# Fitting a nanobody to the helical face of an HPt domain

How can a binder cover a greasy surface without leaving nearby polar groups unsatisfied? The target, an HPt domain-containing protein from Rhodobacterales, poses this problem on helices where aliphatic and aromatic side chains lie among carboxylates and amides. Burying hydrocarbon generally pays, while taking water away from a polar group costs energy unless a new partner replaces it.

Target sequence: MIDWTKVTELADDIGHDSLEEVLDLFLQDVETAMQTIALAEDLEAALHFVKGCALNLGFAAFADLCSEGEARAARGDPDSVDIAGLARAYRESRDLFLSEYRARLAA

Starting nanobody: QWQLVESGGGLVQAGGSLRLSCTASGFLVSTVLVGWYRQTAGNEREWVAFISPFGRTAYADSVKGRFTISRDNAKNTVYLQMNSLKPEDTAVYYCAAFSINTGRISWGQGTPVTVSS

Co-folded model of the target and the binder:
Amino acid sequence: MIDWTKVTELADDIGHDSLEEVLDLFLQDVETAMQTIALAEDLEAALHFVKGCALNLGFAAFADLCSEGEARAARGDPDSVDIAGLARAYRESRDLFLSEYRARLAA
Amino acid sequence: QWQLVESGGGLVQAGGSLRLSCTASGFLVSTVLVGWYRQTAGNEREWVAFISPFGRTAYADSVKGRFTISRDNAKNTVYLQMNSLKPEDTAVYYCAAFSINTGRISWGQGTPVTVSS
Repeated sequence: MIDWTKVTELADDIGHDSLEEVLDLFLQDVETAMQTIALAEDLEAALHFVKGCALNLGFAAFADLCSEGEARAARGDPDSVDIAGLARAYRESRDLFLSEYRARLAA
Repeated sequence: QWQLVESGGGLVQAGGSLRLSCTASGFLVSTVLVGWYRQTAGNEREWVAFISPFGRTAYADSVKGRFTISRDNAKNTVYLQMNSLKPEDTAVYYCAAFSINTGRISWGQGTPVTVSS
């Protein structure tokens, strides 16, 4: 869950352009990771990285699914990871985040 | 607890170069967004450069082509290489790390840079 009151106060303190640049960089990183995750040679490491980014963006439900996939890969069962389900969960989280961001912080 | 320590500031002639360092503890610089800000007396802090976990970078227009942000994950350190320095780059430079989900910034104590003509 994102504390949007604190995020708004931060944007006012450092400038909306500054925070907007930060968010843009984070989202670009996650997009790249998700576009290539099905081809990862080390799926455990890829899911660990995406989980970290998701936690920083407040995508808690998506981070939980990444953690489940990470555990499956760590047990030697990477073929059991639901890549399509992860991609759907990411898109749902991203779309909600962008909608709330636009409503709260966009001019 | 997240901590950031800047170093590398000092006095330099216009046209010269400095490299600032920001060493983190309590977290890994590769897992969060880290950036540099600067502040002159009587003014608000302004952003200078950012580096993302994947290594994507962004620069303020005033420093593009002169400054480079980089990261050494083994040393848990982020650098700002400042070339072609101008007197208007004189400021206290701060390292910052961002947690989006809490709206929190962790700041270093700052390292002063003075560029003389």

All structures and binding effects here are model predictions, and experiments might show otherwise. Each mutant is compared with the parent sequence, meaning the best design up to that point.

## 1. L33Q and F98Y

What happens when L33Q in CDR1 and F98Y in CDR3 add polar groups to the interface?

The mutant comes out behind in the prediction. Binder Leu33 lies against target Val22, Leu25 and Phe26; glutamine keeps only Phe26 and hydrogen-bonds to target Asn56. The binder's ring at 98 leaves target Val22, and the nanobody shifts. Lost hydrophobic contact may outweigh the new bond, though neither edit is isolated. Both are dropped.

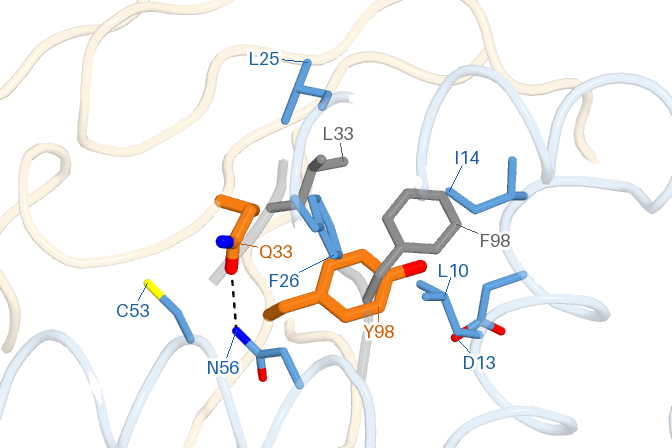
L33Q and F98Y near target Ile14, Phe26 and Asn56, with old side chains gray, new ones orange and target residues blue. Each close-up shows one of several predicted models, with close polar atoms joined by dashes; only those that persist from model to model count as bonds in the text.

## 2. F50W and F54S

How does CDR2 respond when F50W enlarges one ring and F54S removes another?

This pair is computed to be unfavorable, so the parent sequence stays. Binder Trp50 reaches target Ile14 in a shifted pose. Binder Ser54 adds a hydrogen bond to target Asp29 but gives up the ring's packing against target Thr32, Ala33 and Phe49. Uncovering that patch is one plausible cost.

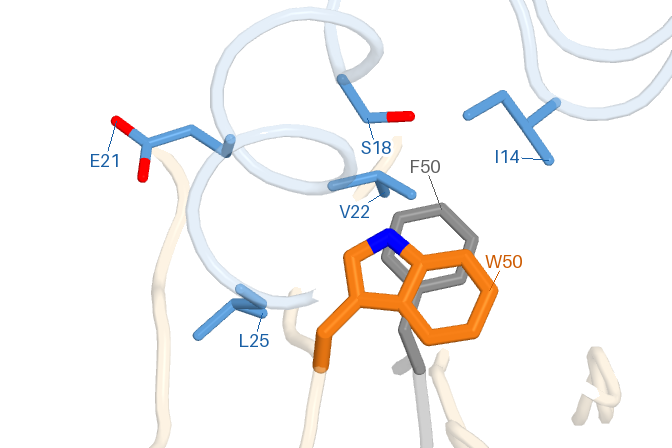
F50W beside target Ile14, Val22 and Leu25.

## 3. T31E and L33I

What follows from adding a charge with T31E and moving a branch with L33I?

The CDR1 edits are predicted to be tolerated, with no gain, and are not kept. Binder residue 31 loses its backbone hydrogen bond to target Asn56, while binder Ile33 retains target Val22 and Phe26 but releases Leu25. The remaining packing apparently suffices in this setting.

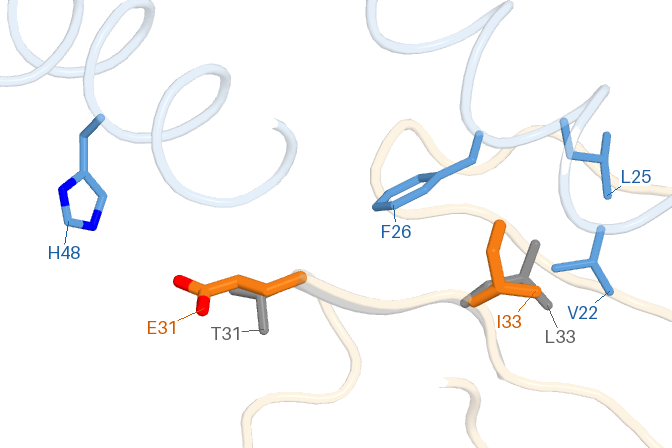
L33I and T31E with target Val22, Leu25, Phe26 and His48.

## 4. L33M and S52I

How do a flexible chain from L33M and a nonpolar one from S52I fare together?

They are predicted to be severely damaging and are discarded. In the parent sequence, Ser52 of CDR2 touches target Leu25 and hydrogen-bonds to Asp29. The mutant cannot be placed reliably, so its contacts are unknown. Isoleucine may crowd the carboxylate while removing its partner, but methionine could also contribute.

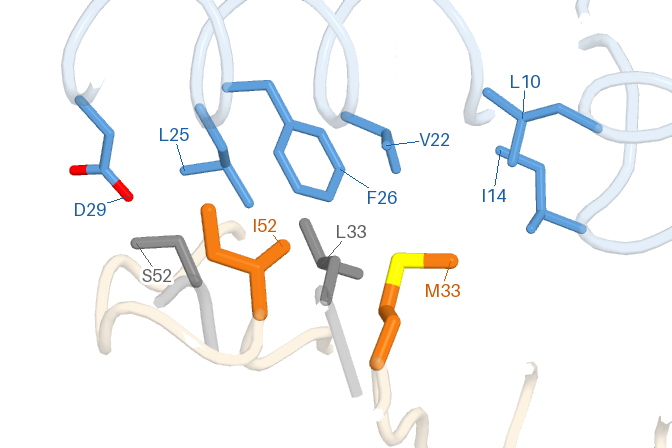
L33M and S52I with target Val22, Leu25, Phe26 and Asp29.

## 5. F54Y and A58R

What do a hydroxyl from F54Y and a positive charge from A58R do for CDR2?

The prediction is essentially unchanged, and neither edit is retained. Binder Tyr54 reproduces phenylalanine's contacts. Binder Arg58 forms salt bridges with target Glu21 and Asp24, where alanine simply rested against Glu21. Surface ion pairs often only repay the cost of displacing water, which may apply here.

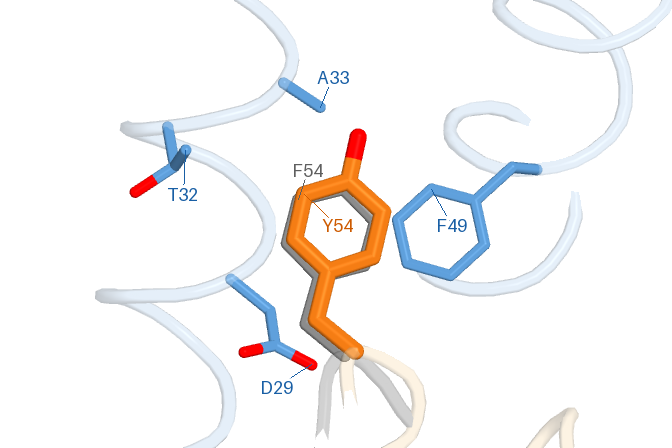
F54Y beside target Asp29, Thr32, Ala33 and Phe49.

## 6. F50L and S52R

What if F50L removes a ring while S52R puts a cation near target Asp29?

The mutant falls far behind in the prediction and is set aside. No dependable binding arrangement emerges to explain why. Arginine may be too long to replace serine's hydrogen bond, and leucine may cover target Val22 and Leu25 less well than phenylalanine.

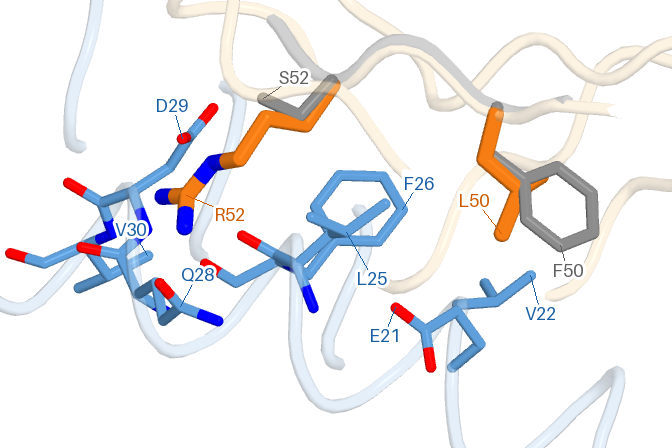
F50L and S52R laid onto the earlier design's pose, near target Val22, Leu25 and Asp29.

## 7. I100L and N101D

How does CDR3 fare with an isomer swap, I100L, and an amide turned acid, N101D?

The combination is predicted to be advantageous and becomes the parent sequence. Binder Ile100 contacts target Val22, Leu23, Phe26 and Leu57, whereas leucine lies against Phe49 and Gly52. Binder Asp101 loses asparagine's hydrogen bonds to target Leu55 and Asn56 and only grazes His48 and Leu55. The loop may sit more comfortably, but these contacts neither explain the gain nor assign it to one edit.

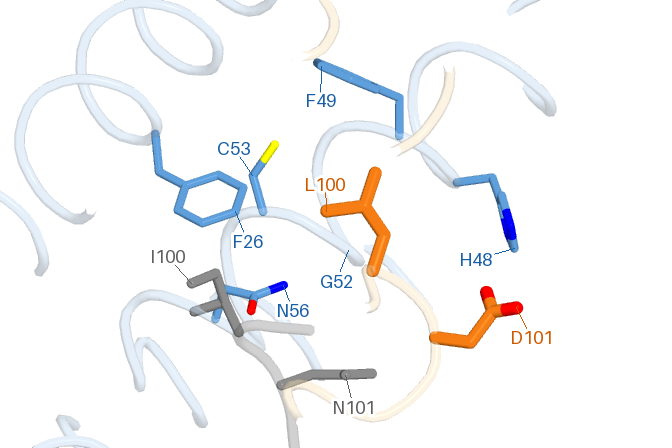
I100L and N101D near target His48, Phe49 and Gly52, with the old binder laid onto the new pose.

## 8. R56H

What is the effect of R56H, which replaces a salt-bridging CDR2 arginine?

Histidine comes out ahead in the prediction and is carried forward. It still leans on target Gln28, trading the salt bridge with Asp29 for a hydrogen bond and losing arginine's bonds to Gln28 and Thr32. Elsewhere, binder Tyr37 bonds to the backbone of target Ile14, and the backbone of binder Leu100 bonds to target Asn56. A compact polar side chain may let the whole interface settle better.

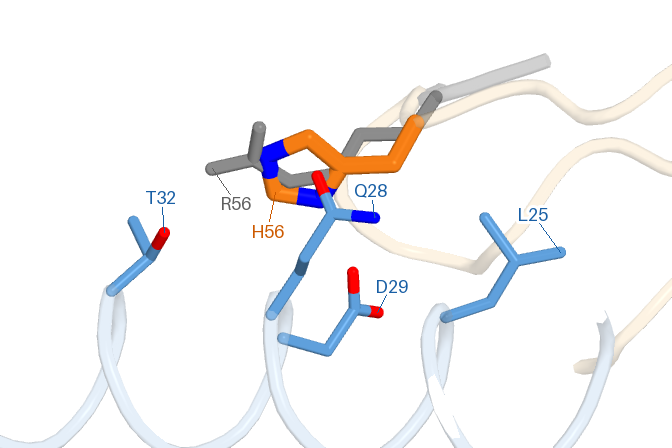
R56H among target Leu25, Gln28, Asp29 and Thr32.

## 9. V32N and H56F

Suppose V32N makes CDR1 more polar while H56F makes CDR2 less so: what results?

The computed effect is strongly unfavorable, and both edits are dropped. Binder Phe56 touches target Gln28 and Asp29 but cannot supply histidine's hydrogen bond, possibly leaving the carboxylate covered and short of a partner. Binder residue 32 makes no lasting target contact in either form, although changing it could disturb the loop.

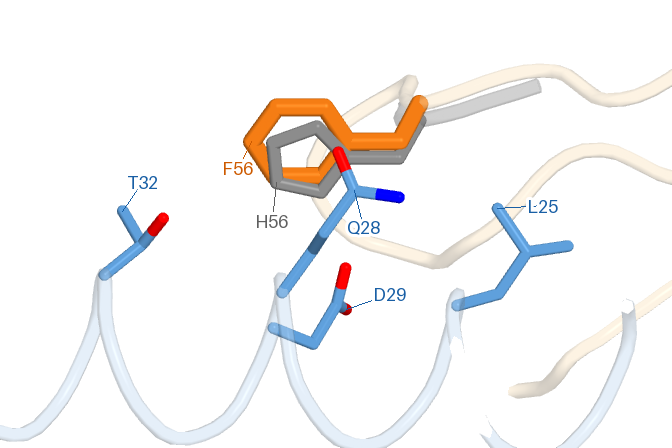
H56F beside target Gln28, Asp29 and Thr32.

## 10. L33I

How does L33I behave alone in the current parent sequence?

Here it is predicted to be highly damaging, so leucine stays. Binder Ile33 keeps target Phe26 but exchanges Val22 for Leu25, while binder Tyr37 and Phe98 lose packing against target Ile14 and Leu10, respectively. In mutant 3, isoleucine retained target Val22 and was tolerated. The cost of branching near the backbone therefore seems to depend on the surrounding sequence.

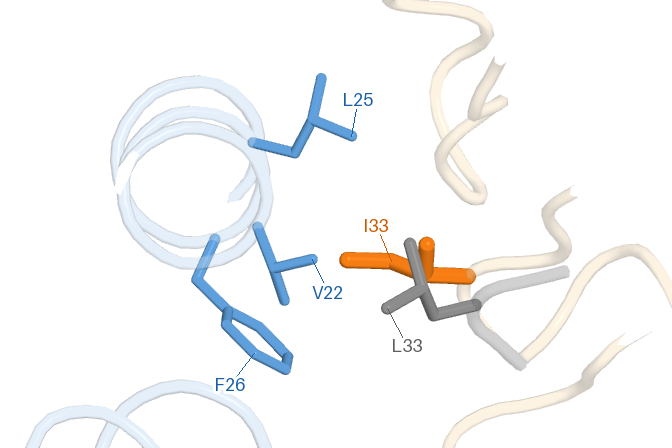
L33I with target Val22, Leu25 and Phe26.

## 11. L100I and I105L

What comes of exchanging CDR3 isomers through L100I and I105L?

The mutant comes out about level in the prediction and is not adopted. Binder Ile100 preserves the backbone bond to target Asn56 and contact with Phe26 and Gly52, swapping Phe49 for Cys53. Binder Leu105 rests more fully against target Asp13. Either isomer appears workable at 100 in this loop.

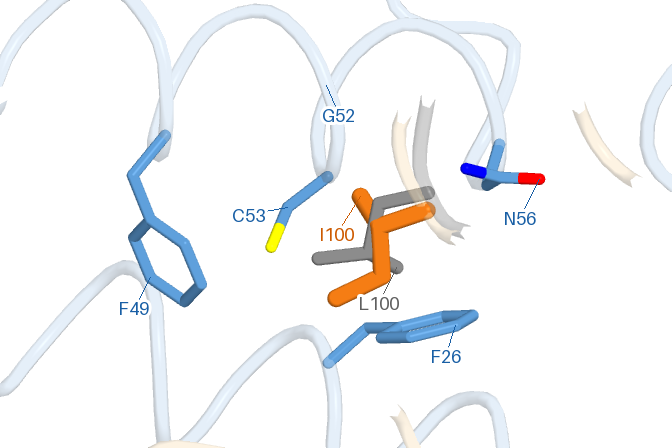
L100I near target Phe26, Gly52, Cys53 and Asn56.

## 12. G103S

Does it matter if G103S gives a CDR3 glycine a side chain?

Serine is computed to be roughly neutral, leaving the parent sequence in place. Glycine only brushes target Asp13, and serine finds no consistent partner. This position probably lies at the margin of the interface.

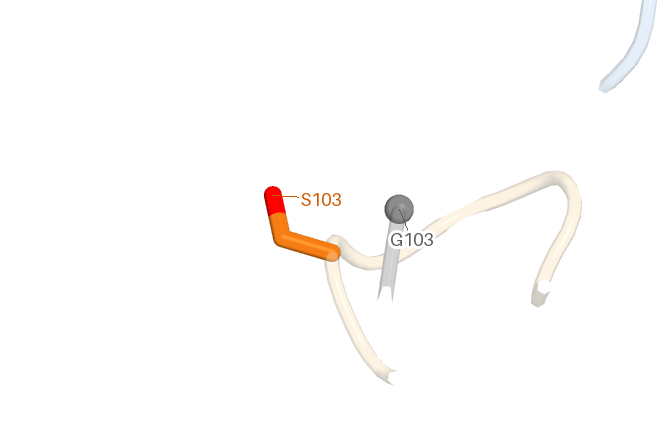
G103S, with no target residue close enough to be drawn.

## 13. F50V

What happens when F50V puts a short, branched side chain in CDR2?

The prediction puts this mutant far behind, and it is discarded. Binder Phe50 spans target Ser18, Val22 and Leu25, while valine reaches only Leu25. Binder Leu33 also loses target Val22, and binder Tyr37 loses its bond to target Ile14. Valine seems too small to support this stretch of interface.

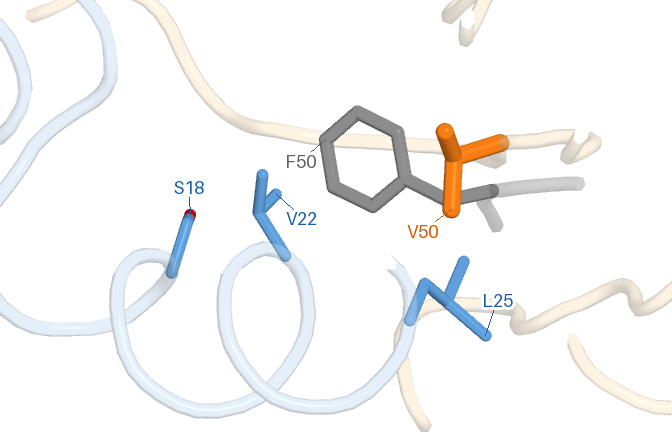
F50V beside target Ser18, Val22 and Leu25.

## 14. F50V and F98Y

How does F50V fare when F98Y accompanies it?

The pair is computed to be unfavorable and is not kept. Binder Val50 touches target Val22 and Leu25 but misses Ser18. Binder Tyr98 adds contact with target Asp13 and Ile14, loses Phe26, and hydrogen-bonds to Asn56. The setback is smaller than with F50V alone, suggesting that tyrosine partly compensates.

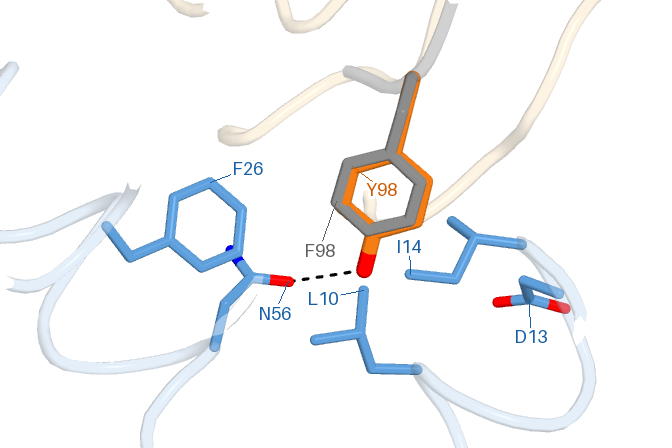
F98Y among target Leu10, Asp13, Ile14, Phe26 and Asn56.

## 15. F50W

What does the larger ring of F50W do by itself?

Tryptophan is predicted to be tolerated without advantage, so phenylalanine remains. It keeps target Val22 and Leu25, reaches Ile14 and hydrogen-bonds to Ser18. Either broad ring apparently serves. This casts suspicion on F54S in mutant 2, although the parent sequence differs.

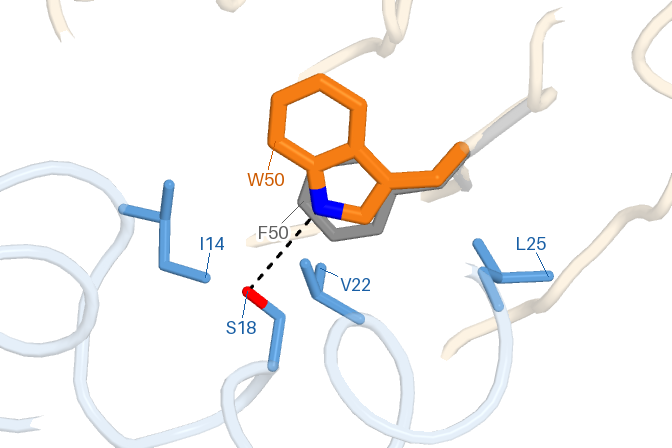
F50W with target Ile14, Ser18, Val22 and Leu25.

## 16. F54L and F98Y

What results from pairing F54L in CDR2 with F98Y in CDR3?

The edits are computed to be favorable, and both are kept. Binder Leu54 preserves the backbone bond to target Asp29 and the packing against Asp29, Thr32, Ala33 and Phe49. Binder Tyr98 retains target Leu10, Phe26 and Asn56, adds Asp13 and Ile14, and hydrogen-bonds to Asn56. Mutants 13 and 14 suggest that tyrosine contributes, though leucine's share is unresolved and mutant 1 shows that tyrosine does not guarantee a gain.

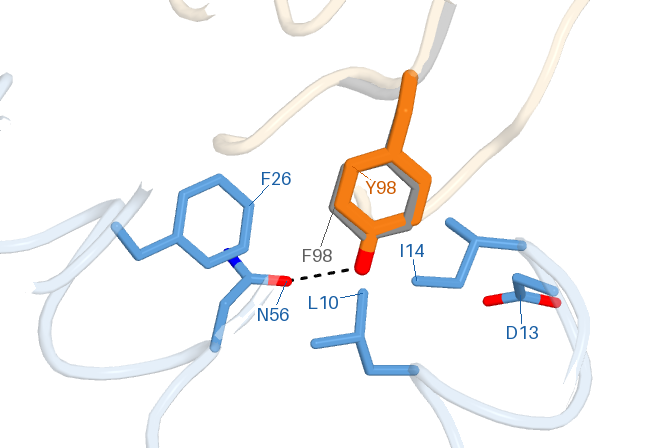
F98Y beside target Leu10, Asp13, Ile14, Phe26 and Asn56.

## The resulting design

Mutant 16 is the best overall. Carrying F54L, R56H, F98Y, I100L and N101D, it comes out far ahead of the starting nanobody in the prediction, with a confidently modelled interface.

Final sequence: QWQLVESGGGLVQAGGSLRLSCTASGFLVSTVLVGWYRQTAGNEREWVAFISPLGHTAYADSVKGRFTISRDNAKNTVYLQMNSLKPEDTAVYYCAAYSLDTGRISWGQGTPVTVSS

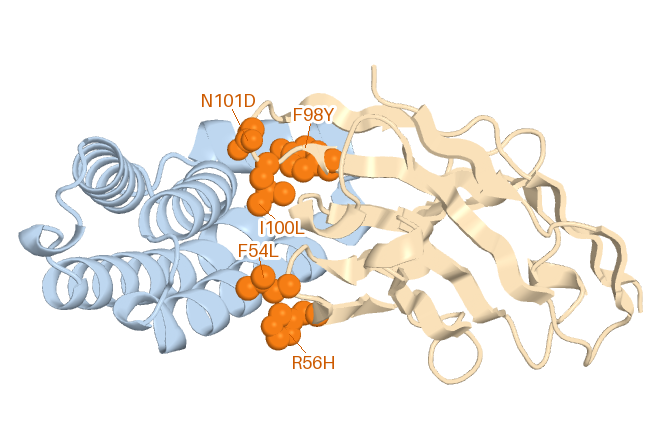
The final complex, with the target pale blue, the binder pale orange and side chains that differ from the start as orange spheres.

## What this target wants from a binder

The predictions favor well-shaped hydrophobic cover for target Val22, Leu25 and Phe26, supplied by leucine at binder position 33 and a large aromatic at 50. Binder position 54 suits leucine or an aromatic ring against target Ala33 and Phe49. Position 100 accepts leucine or isoleucine, with its backbone bonded to target Asn56.

Around this core, they favor hydrogen-bonding side chains: binder Ser52 and His56 near target Asp29 and Thr32, and binder Tyr98 at target Asn56. In the final model, binder Asp101 also bonds to target His48, while framework Tyr37 and Trp47 cover the target from Ile14 to Glu21.

The predictions argue against valine at binder position 50 and make isoleucine at 33 a risk. With less certainty, because the edits come in pairs, they also discourage glutamine or methionine at 33, bulk at 52, serine at 54 and a nonpolar ring at 56.